A leucine on a loop of the target, a SnoaL-like domain-containing protein from Actinomycetes, lay where all three binding loops (CDRs) of the starting nanobody met. All structures and binding effects described here were computed rather than measured, and they may be mistaken.

Target sequence: MTTLEQRLQRLEDLEAIRALDAKYCRVLDDGEWAALVDLFTSDGEFIGLSRARGHEELLAFFSGLAEGGLTAFWHHVTNLEIDLDGDTASVRSFLWQPCVLHGVPHVAAGRYRDTVTRAGGRWRYRTKQVLFHYFAPLSEGWGDGVFTLDAARATHPRHQ

Starting nanobody: EVQLVESGGGLVKPGGSLRLSCAASGFTLGSSAMAWFRQAPGKEREFVSAINIFGKTEYADSVKGRFTISRDNAKNSLYLQMNSLRAEDTAVYYCAAKRVLGIDVSPENVDVWGQGTLVTVSS

Modelled complex:
């Protein structure tokens, strides 16, 4: 049987995880690198356009994005599915991201597959993984093999 | 139509050099993870080198220090400078593009293959 306190805690955890994703997008898009890295556990890992583990590597990766040519981006994350299990959760979501790479407007579409954990009353990313099934100049449009059912399945493997 | 076309293969003596080129058409090369693979007769296709959209490079241990991957986004082209060539480098070299980002480049994840260019290292 589920107590009122357990039900309230579950709702608070779900809302806190949604707020974590919203804060991630804001601090990333605004270039607040220290605040962004603080959203990860001390051994937290980002897996995406590159791989970084732990706060030192995360800070170096994110703070280096402009030097790598990715100078502006706007993350729009939607369709959150949260599988909460005590102090951990799996979070799946969609990403739509206009950005500028090498001075050229780009659009990215992809999926997040995250693991988050609560410690000391705060939820943080243990793993944040993004898979892009589209990342191309805006002028290029959608070509063959992009946004097909098979391409979407290839970039969104089942969680195991 | 999305295409990759390799060139620059040929016959070279051990210790020699070759520069392979790969021209991309129908997509923007700089927005993709790019790689070189090779396949020797009777062997499986193996990873040689990769370059990501930020210009960060990766090399197989067997070629590290001898081969250099590079690209020219303005020419929409990928290159492989091969120095200190050995007989075991004899293979068909393939240019590969991975347009789906966020996973490692491997033969099963490549979206576009070139036709290959033959490199023969022989006395």
């Amino acid at each position: 049987m589920t107590t009122l306190e357990q039900r309230l805690q579950r709702l608070e955890d779900l809302e806190a995880i949604r707020a974590l994703d919203a804060k991630y997008c804001r601090v990333l898009d605004d270039g607040e690198w220290a605040a962004l890295v603080d959203l990860f556990t001390s051994d937290g890992e980002f897996i995406g356009l590159s791989r970084a583990r732990g706060h030192e590597e995360l800070l170096a990766f994110f703070s280096g994005l402009a030097e790598g040519g990715l100078t502006a981006f706007w993350h729009h994350v939607t369709n959150l599915e949260i599988d909460l299990d005590g102090d951990t959760a799996s979070v799946r979501s969609f990403l739509w991201q206009p950005c500028v790479l090498h001075g050229v407007p780009h659009v990215a579409a992809g999926r997040y597959r995250d693991t988050v954990t609560r410690a000391g009353g705060r939820w943080r990313y243990r793993t944040k993984q993004v898979l892009f099934h589209y990342f191309a100049p805006l002028s290029e449009g959608w070509g063959d093999g992009v946004f097909t059912l098979d391409a979407a399945r290839a970039t969104h493997p089942r969680h195991q | 139509e999305v295409q990759l076309v390799e060139s620059g293969g040929g016959l070279v003596k051990p210790g020699g050099s070759l520069r392979l080129s790969c021209a991309a058409s129908g997509f923007t090369l700089g927005s993709s993870a790019m790689a070189w693979f090779r396949q020797a007769p009777g062997k499986e296709r193996e990873f040689v080198s990769a370059i990501n959209i930020f210009g960060k490079t990766e090399y197989a241990d067997s070629v590290k220090g001898r081969f250099t991957i590079s690209r020219d986004n303005a020419k929409n082209s990928l290159y492989l400078q091969m120095n200190s060539l050995r007989a075991e480098d004899t293979a068909v070299y393939y240019c590969a593009a991975k347009r789906v980002l966020g996973i490692d480049v491997s033969p099963e994840n490549v979206d576009v293959w070139g036709q290959g260019t033959l490199v023969t290292v022989s006395s």

That leucine was Leu49, with each chain numbered sequentially rather than by an antibody scheme. The binder's CDR2 and CDR3 covered it and the hydrophobic patches beside it, while CDR1 formed hydrogen bonds to target His106 and Glu140. Each step introduced binder mutations into the parent, the best design up to that point.

## Step 1: Ser31Asp, Leu101Ile, Ile103Leu

In CDR1, Ser31 formed a hydrogen bond to target His106. In CDR3, Leu101 lay against target Leu49, Phe132 and Phe135 and paired its backbone with that of Phe132, while Ile103 had no lasting contact. The three mutations were predicted to diminish binding severely. No reliable pose emerged, so contacts could not explain the loss.

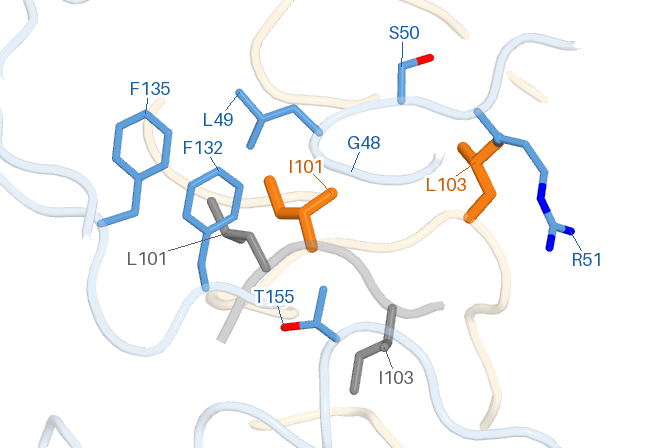
Leu101Ile and Ile103Leu, with old side chains gray, new ones orange, and target residues, including Leu49, Arg51 and Phe132, blue. The close-ups each come from a single predicted structure, whose polar contacts are dashed; the discussion ignores those that don't recur across predictions.

## Step 2: Gly30Tyr, Leu101Pro

Gly30 in CDR1 only grazed target Leu101 and His102, and the binder's own Leu101 covered target Leu49, Phe132 and Phe135. This variant came out ahead in the prediction and became the parent.

Tyr30 now rested on target His102. Pro101 kept target Leu49 and Phe135 but gave up the backbone bond to Phe132, which binder Val100 now touched. Binder Ile103 gained a backbone hydrogen bond to target Gly48. The ring may have filled empty space while proline stiffened CDR3, but their contributions could not be separated.

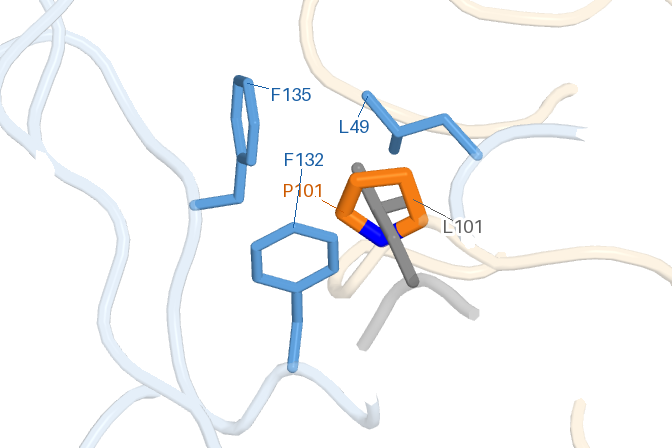
Leu101Pro beside target Leu49, Phe132 and Phe135.

## Step 3: Tyr30Arg, Asn52Gly

Tyr30 leaned on target His102, and Asn52 in CDR2 brushed target Leu49. Replacing both was predicted to destabilize the complex greatly, and the parent was kept. The variant had no dependable pose. Losing the ring, or loosening CDR2 with glycine, may have been responsible.

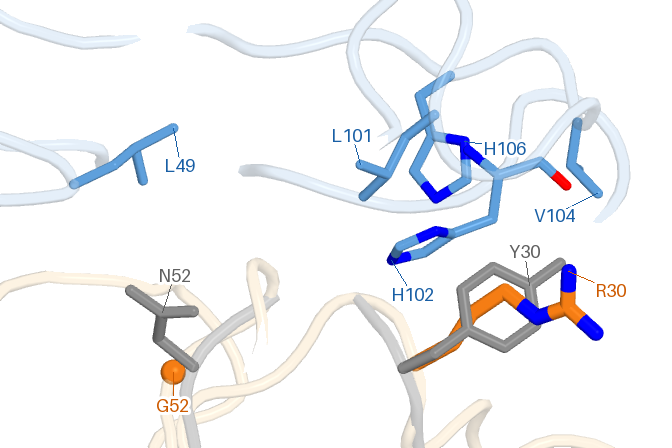
Tyr30Arg and Asn52Gly with target Leu49, Leu101 and His102.

## Step 4: Tyr30Phe, Arg99Phe, Glu108Met

Tyr30 contacted target His102. In CDR3, Arg99 skimmed target Phe135, Asp144 and Val146, and Glu108 just reached target His159. Predicted binding was essentially unchanged, so the parent stayed. Phe30 touched target His102 and Val104, the other new residues made little contact, and the backbone bond to target Gly48 disappeared. The tyrosine hydroxyl seemed dispensable, although opposing effects could have cancelled.

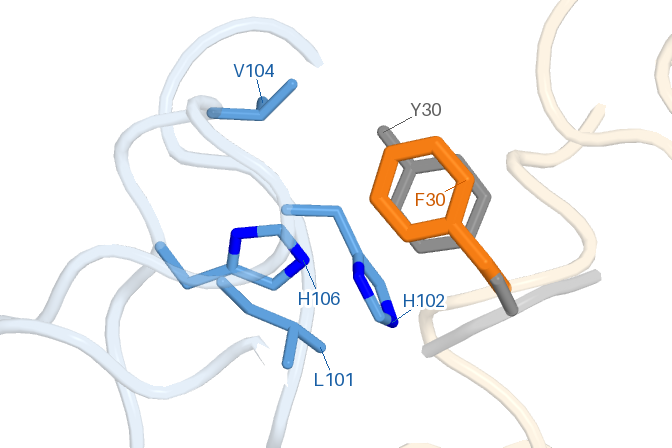
Tyr30Phe near target His102 and Val104.

## Step 5: Ser31Gln, Val110Gln

Ser31 was bonded to target His106, whereas Val110 in CDR3 had no steady partner. The pair came out far behind the parent in the prediction and gave no trustworthy pose. Glutamine can form hydrogen bonds but may have been too long for the serine's place. An effect of Val110Gln on the loop was also possible.

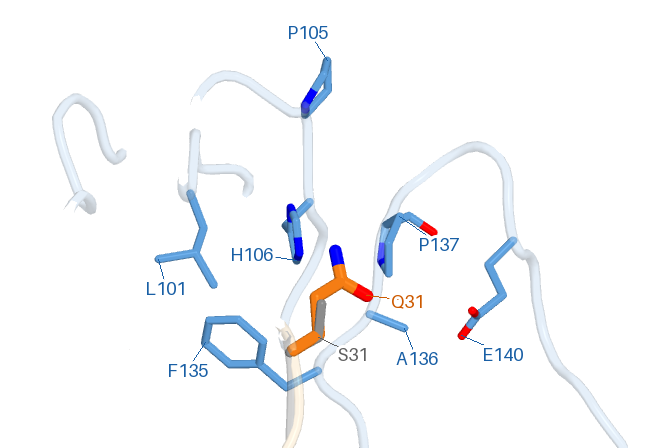
Ser31Gln, laid onto the parent's pose, near target His106, Pro137 and Glu140.

## Step 6: Phe54Leu, Val100Ala

Phe54 in CDR2 occupied a pocket formed by target Leu49, Phe61, Leu65, Gly68 and Leu70. Val100 touched target Phe132 and His133. Together the mutations were predicted to boost binding, and both were carried forward.

Leu54 reached the same pocket residues, and Ala100 kept target His133 while binder Pro101 took over Phe132. Binder Tyr30 gained target Leu101 and binder Lys56 bonded to target Ser50, although the bond from binder Ile53 to target His102 was lost. Smaller side chains may have let the loops settle more comfortably.

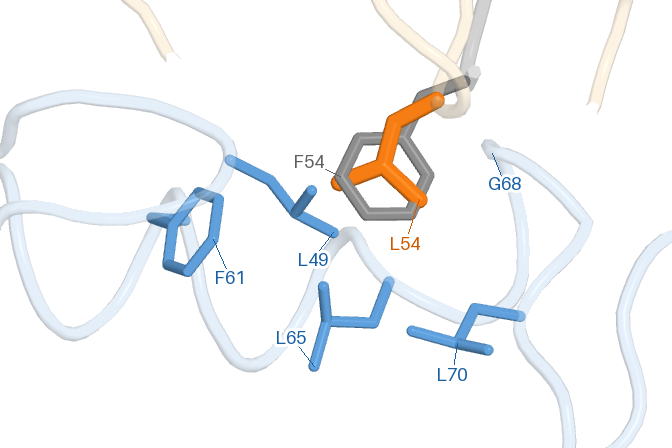
Phe54Leu among target Leu49, Phe61, Leu65, Gly68 and Leu70.

## Step 7: Ser31Leu, Lys56Leu, Ile103Thr

Ser31 and Lys56 formed hydrogen bonds to target His106 and Ser50, respectively. Ile103 lay along target Ile47, Ser50 and Arg51, with its backbone bonded to Gly48. In the prediction, the variant fell far behind the parent.

The pose shifted. Leu31 and Leu56 found target Pro137 and Phe61, but Thr103 scarcely reached Gly48, and binder Thr28 lost its hold on target Pro137 and Glu140. The new nonpolar contacts apparently could not repay the lost hydrogen bonds.

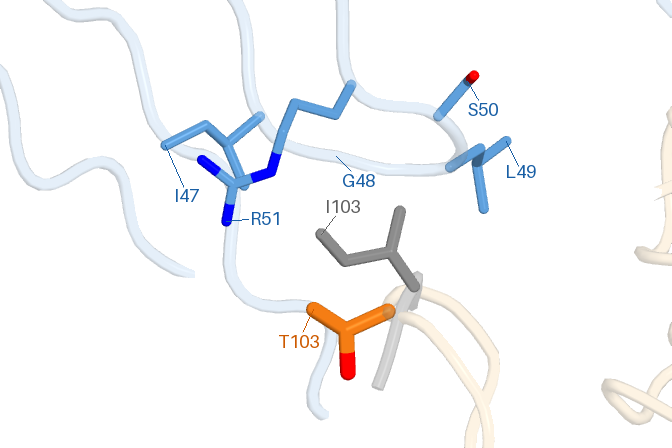
Ile103Thr beside target Ile47, Gly48, Ser50 and Arg51.

## Step 8: Ala33Val, Gly55Ser, Ile103Val

Neither Ala33 in CDR1 nor Gly55 in CDR2 consistently touched the target, while Ile103 followed the target segment from Ile47 to Arg51. This combination was predicted to stabilize the complex and became the parent.

Val103 retained target Gly48, Ser50 and Arg51. Ser55 only brushed target His102, and Val33 made no steady contact. Binder Asn52 replaced Lys56 as the partner of target Ser50, binder Ile53 regained its bond to His102, and Tyr30 left target Leu101. The benefit may therefore have been indirect, arising from loop shape.

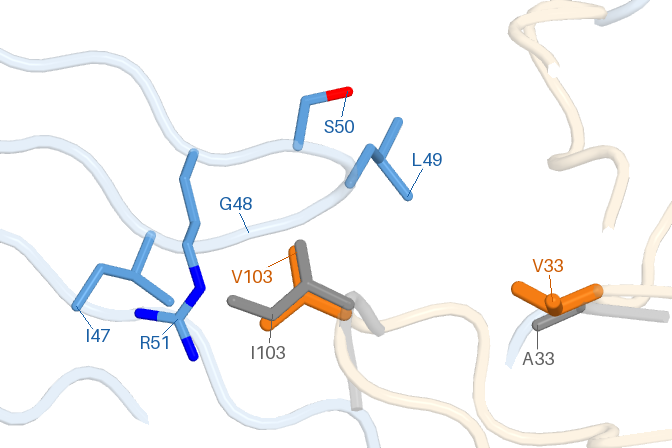
Ile103Val and Ala33Val with target residues Ile47 through Arg51.

## Step 9: Tyr30Gly, Leu54Phe

Tyr30 rested on target His102, and Leu54 filled the pocket beside target Phe61. Restoring both starting residues was predicted to diminish binding sharply. Gly30 made only glancing contact, and although Phe54 reached the same pocket residues, binder Asn52 lost target Ser50 and binder Pro101 lost target Phe132. This suggested that Tyr30, Leu54 or both had contributed to the earlier gains. The parent retained them.

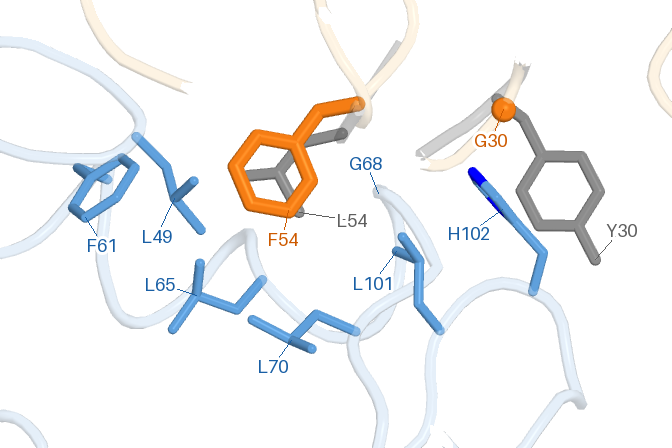
Leu54Phe and Tyr30Gly with target Leu49, Phe61, Leu65 and His102.

## Step 10: Thr28Tyr, Leu54Asn

Thr28 in CDR1 touched target Pro137 and bonded to Glu140 through both backbone and side chain. Leu54 sat in the hydrophobic pocket. The prediction put this variant far behind the parent, without a reliable pose. Tyrosine probably could not reproduce threonine's compact bonding, and an amide would be costly to bury among nonpolar residues.

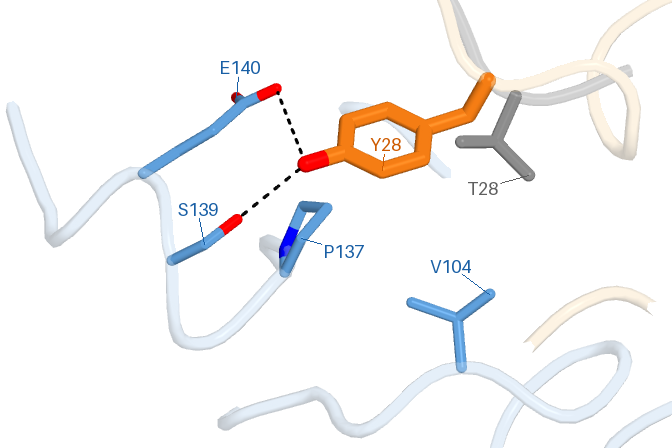
Thr28Tyr near target Pro137, Ser139 and Glu140.

## Step 11: Gly26His, Ser31Phe, Pro101Val

Gly26 in CDR1 had no lasting contact, Ser31 bonded to target His106, and Pro101 covered target Leu49, Phe132 and Phe135. The mutations were predicted to destabilize the complex strongly and were dropped.

His26 stayed clear, and Val101 kept proline's partners. Phe31 spread over target His102, Val104, His106 and Pro137, but the serine's hydrogen bond vanished, as did binder Thr28's contacts with target Pro137 and Glu140. The bulky ring probably displaced that anchor.

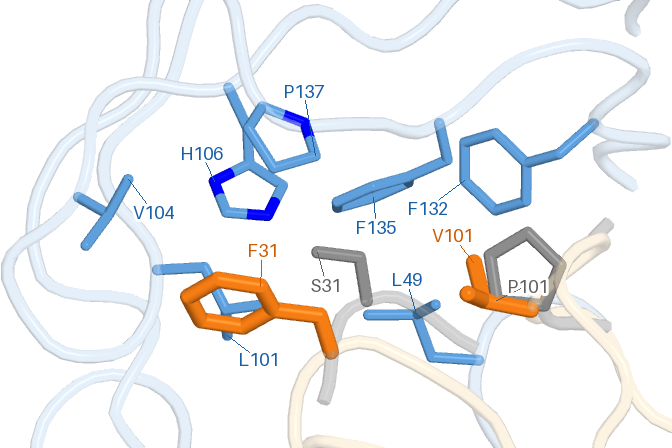
Ser31Phe and Pro101Val with target Leu49, His106, Phe135 and Pro137.

## Step 12: Tyr30Gly, Leu54Phe, Ser55Asp

Tyr30 lay on target His102, Ser55 grazed it, and Leu54 occupied the pocket. Predicted binding was greatly diminished, leaving the parent in place. Gly30 and Asp55 made little contact, Phe54 missed target Phe61, and hydrogen bonds from binder Asn52 and framework Arg71 to target Ser50 and His102 were lost. The two reversions had produced a large loss in step 9, so the aspartate's effect remained unclear.

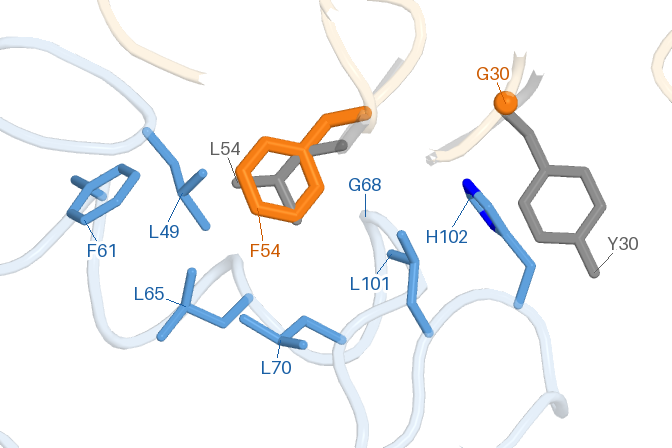
Leu54Phe and Tyr30Gly near target Leu49, Phe61, Leu70 and Leu101.

## Step 13: Tyr30His, Leu54Met, Arg99Leu

Tyr30 contacted target His102, Leu54 filled the pocket, and in this parent Arg99 formed a salt bridge with target Glu140. The variant came out far behind in the prediction. His30 kept its partner, but Met54 missed target Leu70, Leu99 only skimmed target Phe135, and target Ser50 switched from binder Asn52 to Lys56. The missing salt bridge and a poorer pocket fit were both plausible causes.

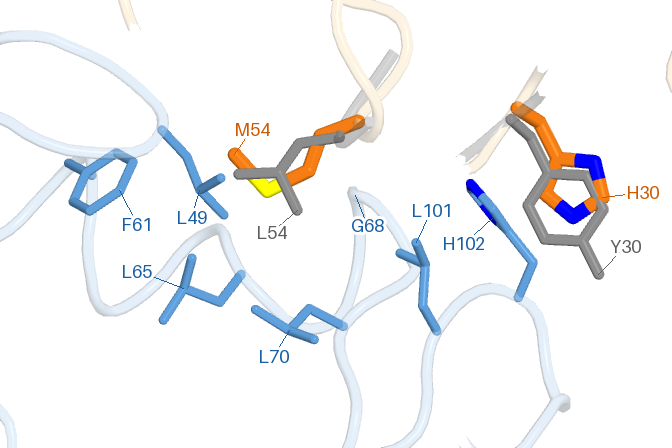
Leu54Met and Tyr30His with target Phe61, Leu70 and His102.

## Step 14: Ser55Gly, Val103Gly

Ser55 lightly touched target His102, while Val103 lay against target Ser50 and Arg51 and bonded to Gly48. The two glycines were predicted to diminish binding and were not kept. Gly103 preserved the backbone bond but lost the packing, and binder Asp104 lost its salt bridge to target Arg51. A more flexible CDR3 may have outweighed Tyr30's renewed contact with target Leu101.

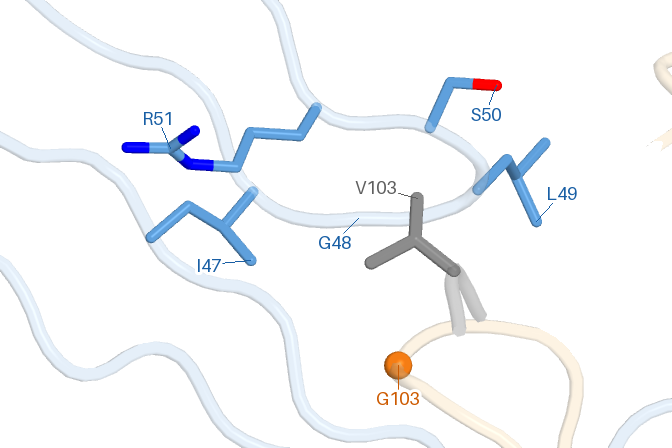
Val103Gly beside target Gly48, Ser50 and Arg51.

## Step 15: Phe27Met, Tyr30Thr

Phe27 in CDR1 just reached target Glu140, and Tyr30 rested on target His102. This pair came out behind the parent in the prediction. Neither new side chain made firm contact. Binder Ser31 gained target Pro137, but Thr28 lost its backbone bond to target Glu140 and Leu54 lost target Leu65. Threonine was probably too short to replace the ring, and Phe27 may have supported the shape of CDR1.

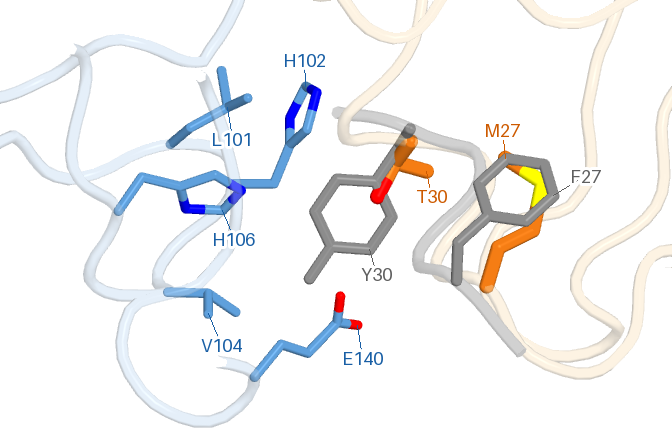
Tyr30Thr and Phe27Met with target Leu101, His102 and Glu140.

## Step 16: Phe27Asp, Asp104Trp

Phe27 bordered target Glu140, and binder Asp104 paired with target Arg51. The complex was predicted to be greatly destabilized, and the parent stood. Asp27 placed a negative charge near Glu140, while Trp104 found no steady partner. Binder Thr28's backbone bond also disappeared, along with contacts from Leu54 to target Leu65 and from Arg71 to target His102. Repulsion and the lost salt bridge may both have contributed.

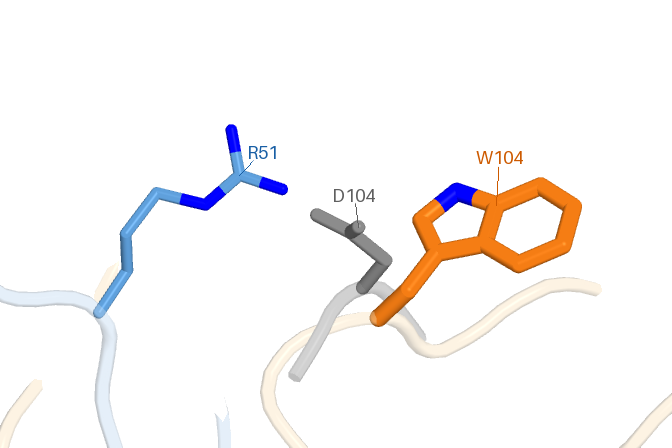
Asp104Trp beside target Arg51.

## Step 17: Ser31Phe, Ile53Leu

Ser31 bonded to target His106. Ile53 in CDR2 touched target Leu49, Leu101 and Phe135, with its backbone bonded to His102. The prediction placed the variant far behind the parent. The pose shifted, Leu53 lost target Leu49, and Phe31 made the same broad contacts as in step 11. Binder Thr28 again left target Pro137 and Glu140, strengthening the inference that bulk at position 31 dislodged it.

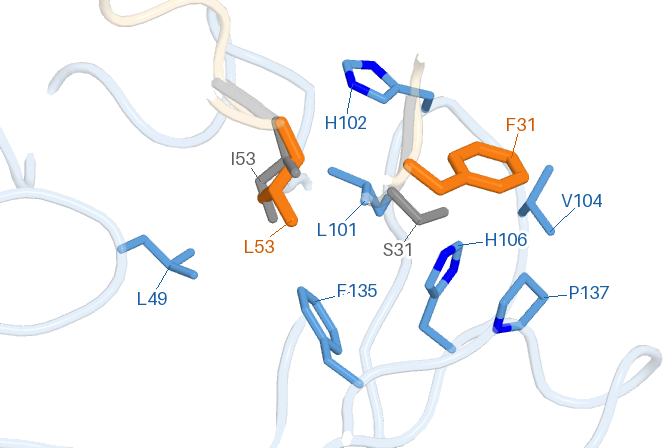
Ile53Leu and Ser31Phe with target Leu49, His106, Phe135 and Pro137.

## The resulting design

The best design overall came from step 8 and finished far ahead of the start in the prediction. It carried Gly30Tyr, Ala33Val, Phe54Leu, Gly55Ser, Val100Ala, Leu101Pro and Ile103Val.

Final sequence: EVQLVESGGGLVKPGGSLRLSCAASGFTLYSSVMAWFRQAPGKEREFVSAINILSKTEYADSVKGRFTISRDNAKNSLYLQMNSLRAEDTAVYYCAAKRAPGVDVSPENVDVWGQGTLVTVSS

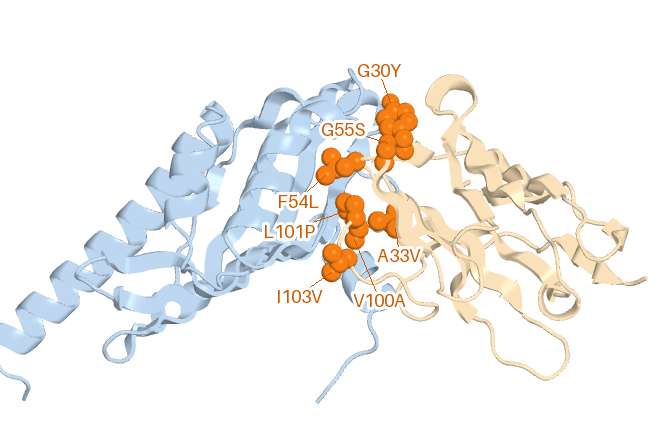
The final complex, with the target pale blue, the binder pale orange and side chains that differ from the start as orange spheres.

The predictions favored moderately sized nonpolar side chains around target Leu49: binder Ile53 and Pro101 on the surface extending to target Phe135, and binder Leu54 in the pocket beside target Phe61. They also favored an aromatic ring at binder position 30 against target His102, and a branched nonpolar residue at 103 with its backbone paired to target Gly48.

Polar contacts surrounded this core. Binder Thr28, Ser31, Asn52 and Arg71 formed hydrogen bonds to target Glu140, His106, Ser50 and His102, respectively, while binder Arg99 and Asp104 complemented the charges of target Glu140 and Arg51.

Because mutations always came in groups, these preferences remained inferences. The clearest was to keep the small serine at binder position 31, since every variant that replaced it fell far behind, even when it touched more of the target. The predictions also disfavored variants that put glycine at 30 or 103, a polar residue in the hydrophobic pocket or a negative charge beside target Glu140, or that broke either salt bridge.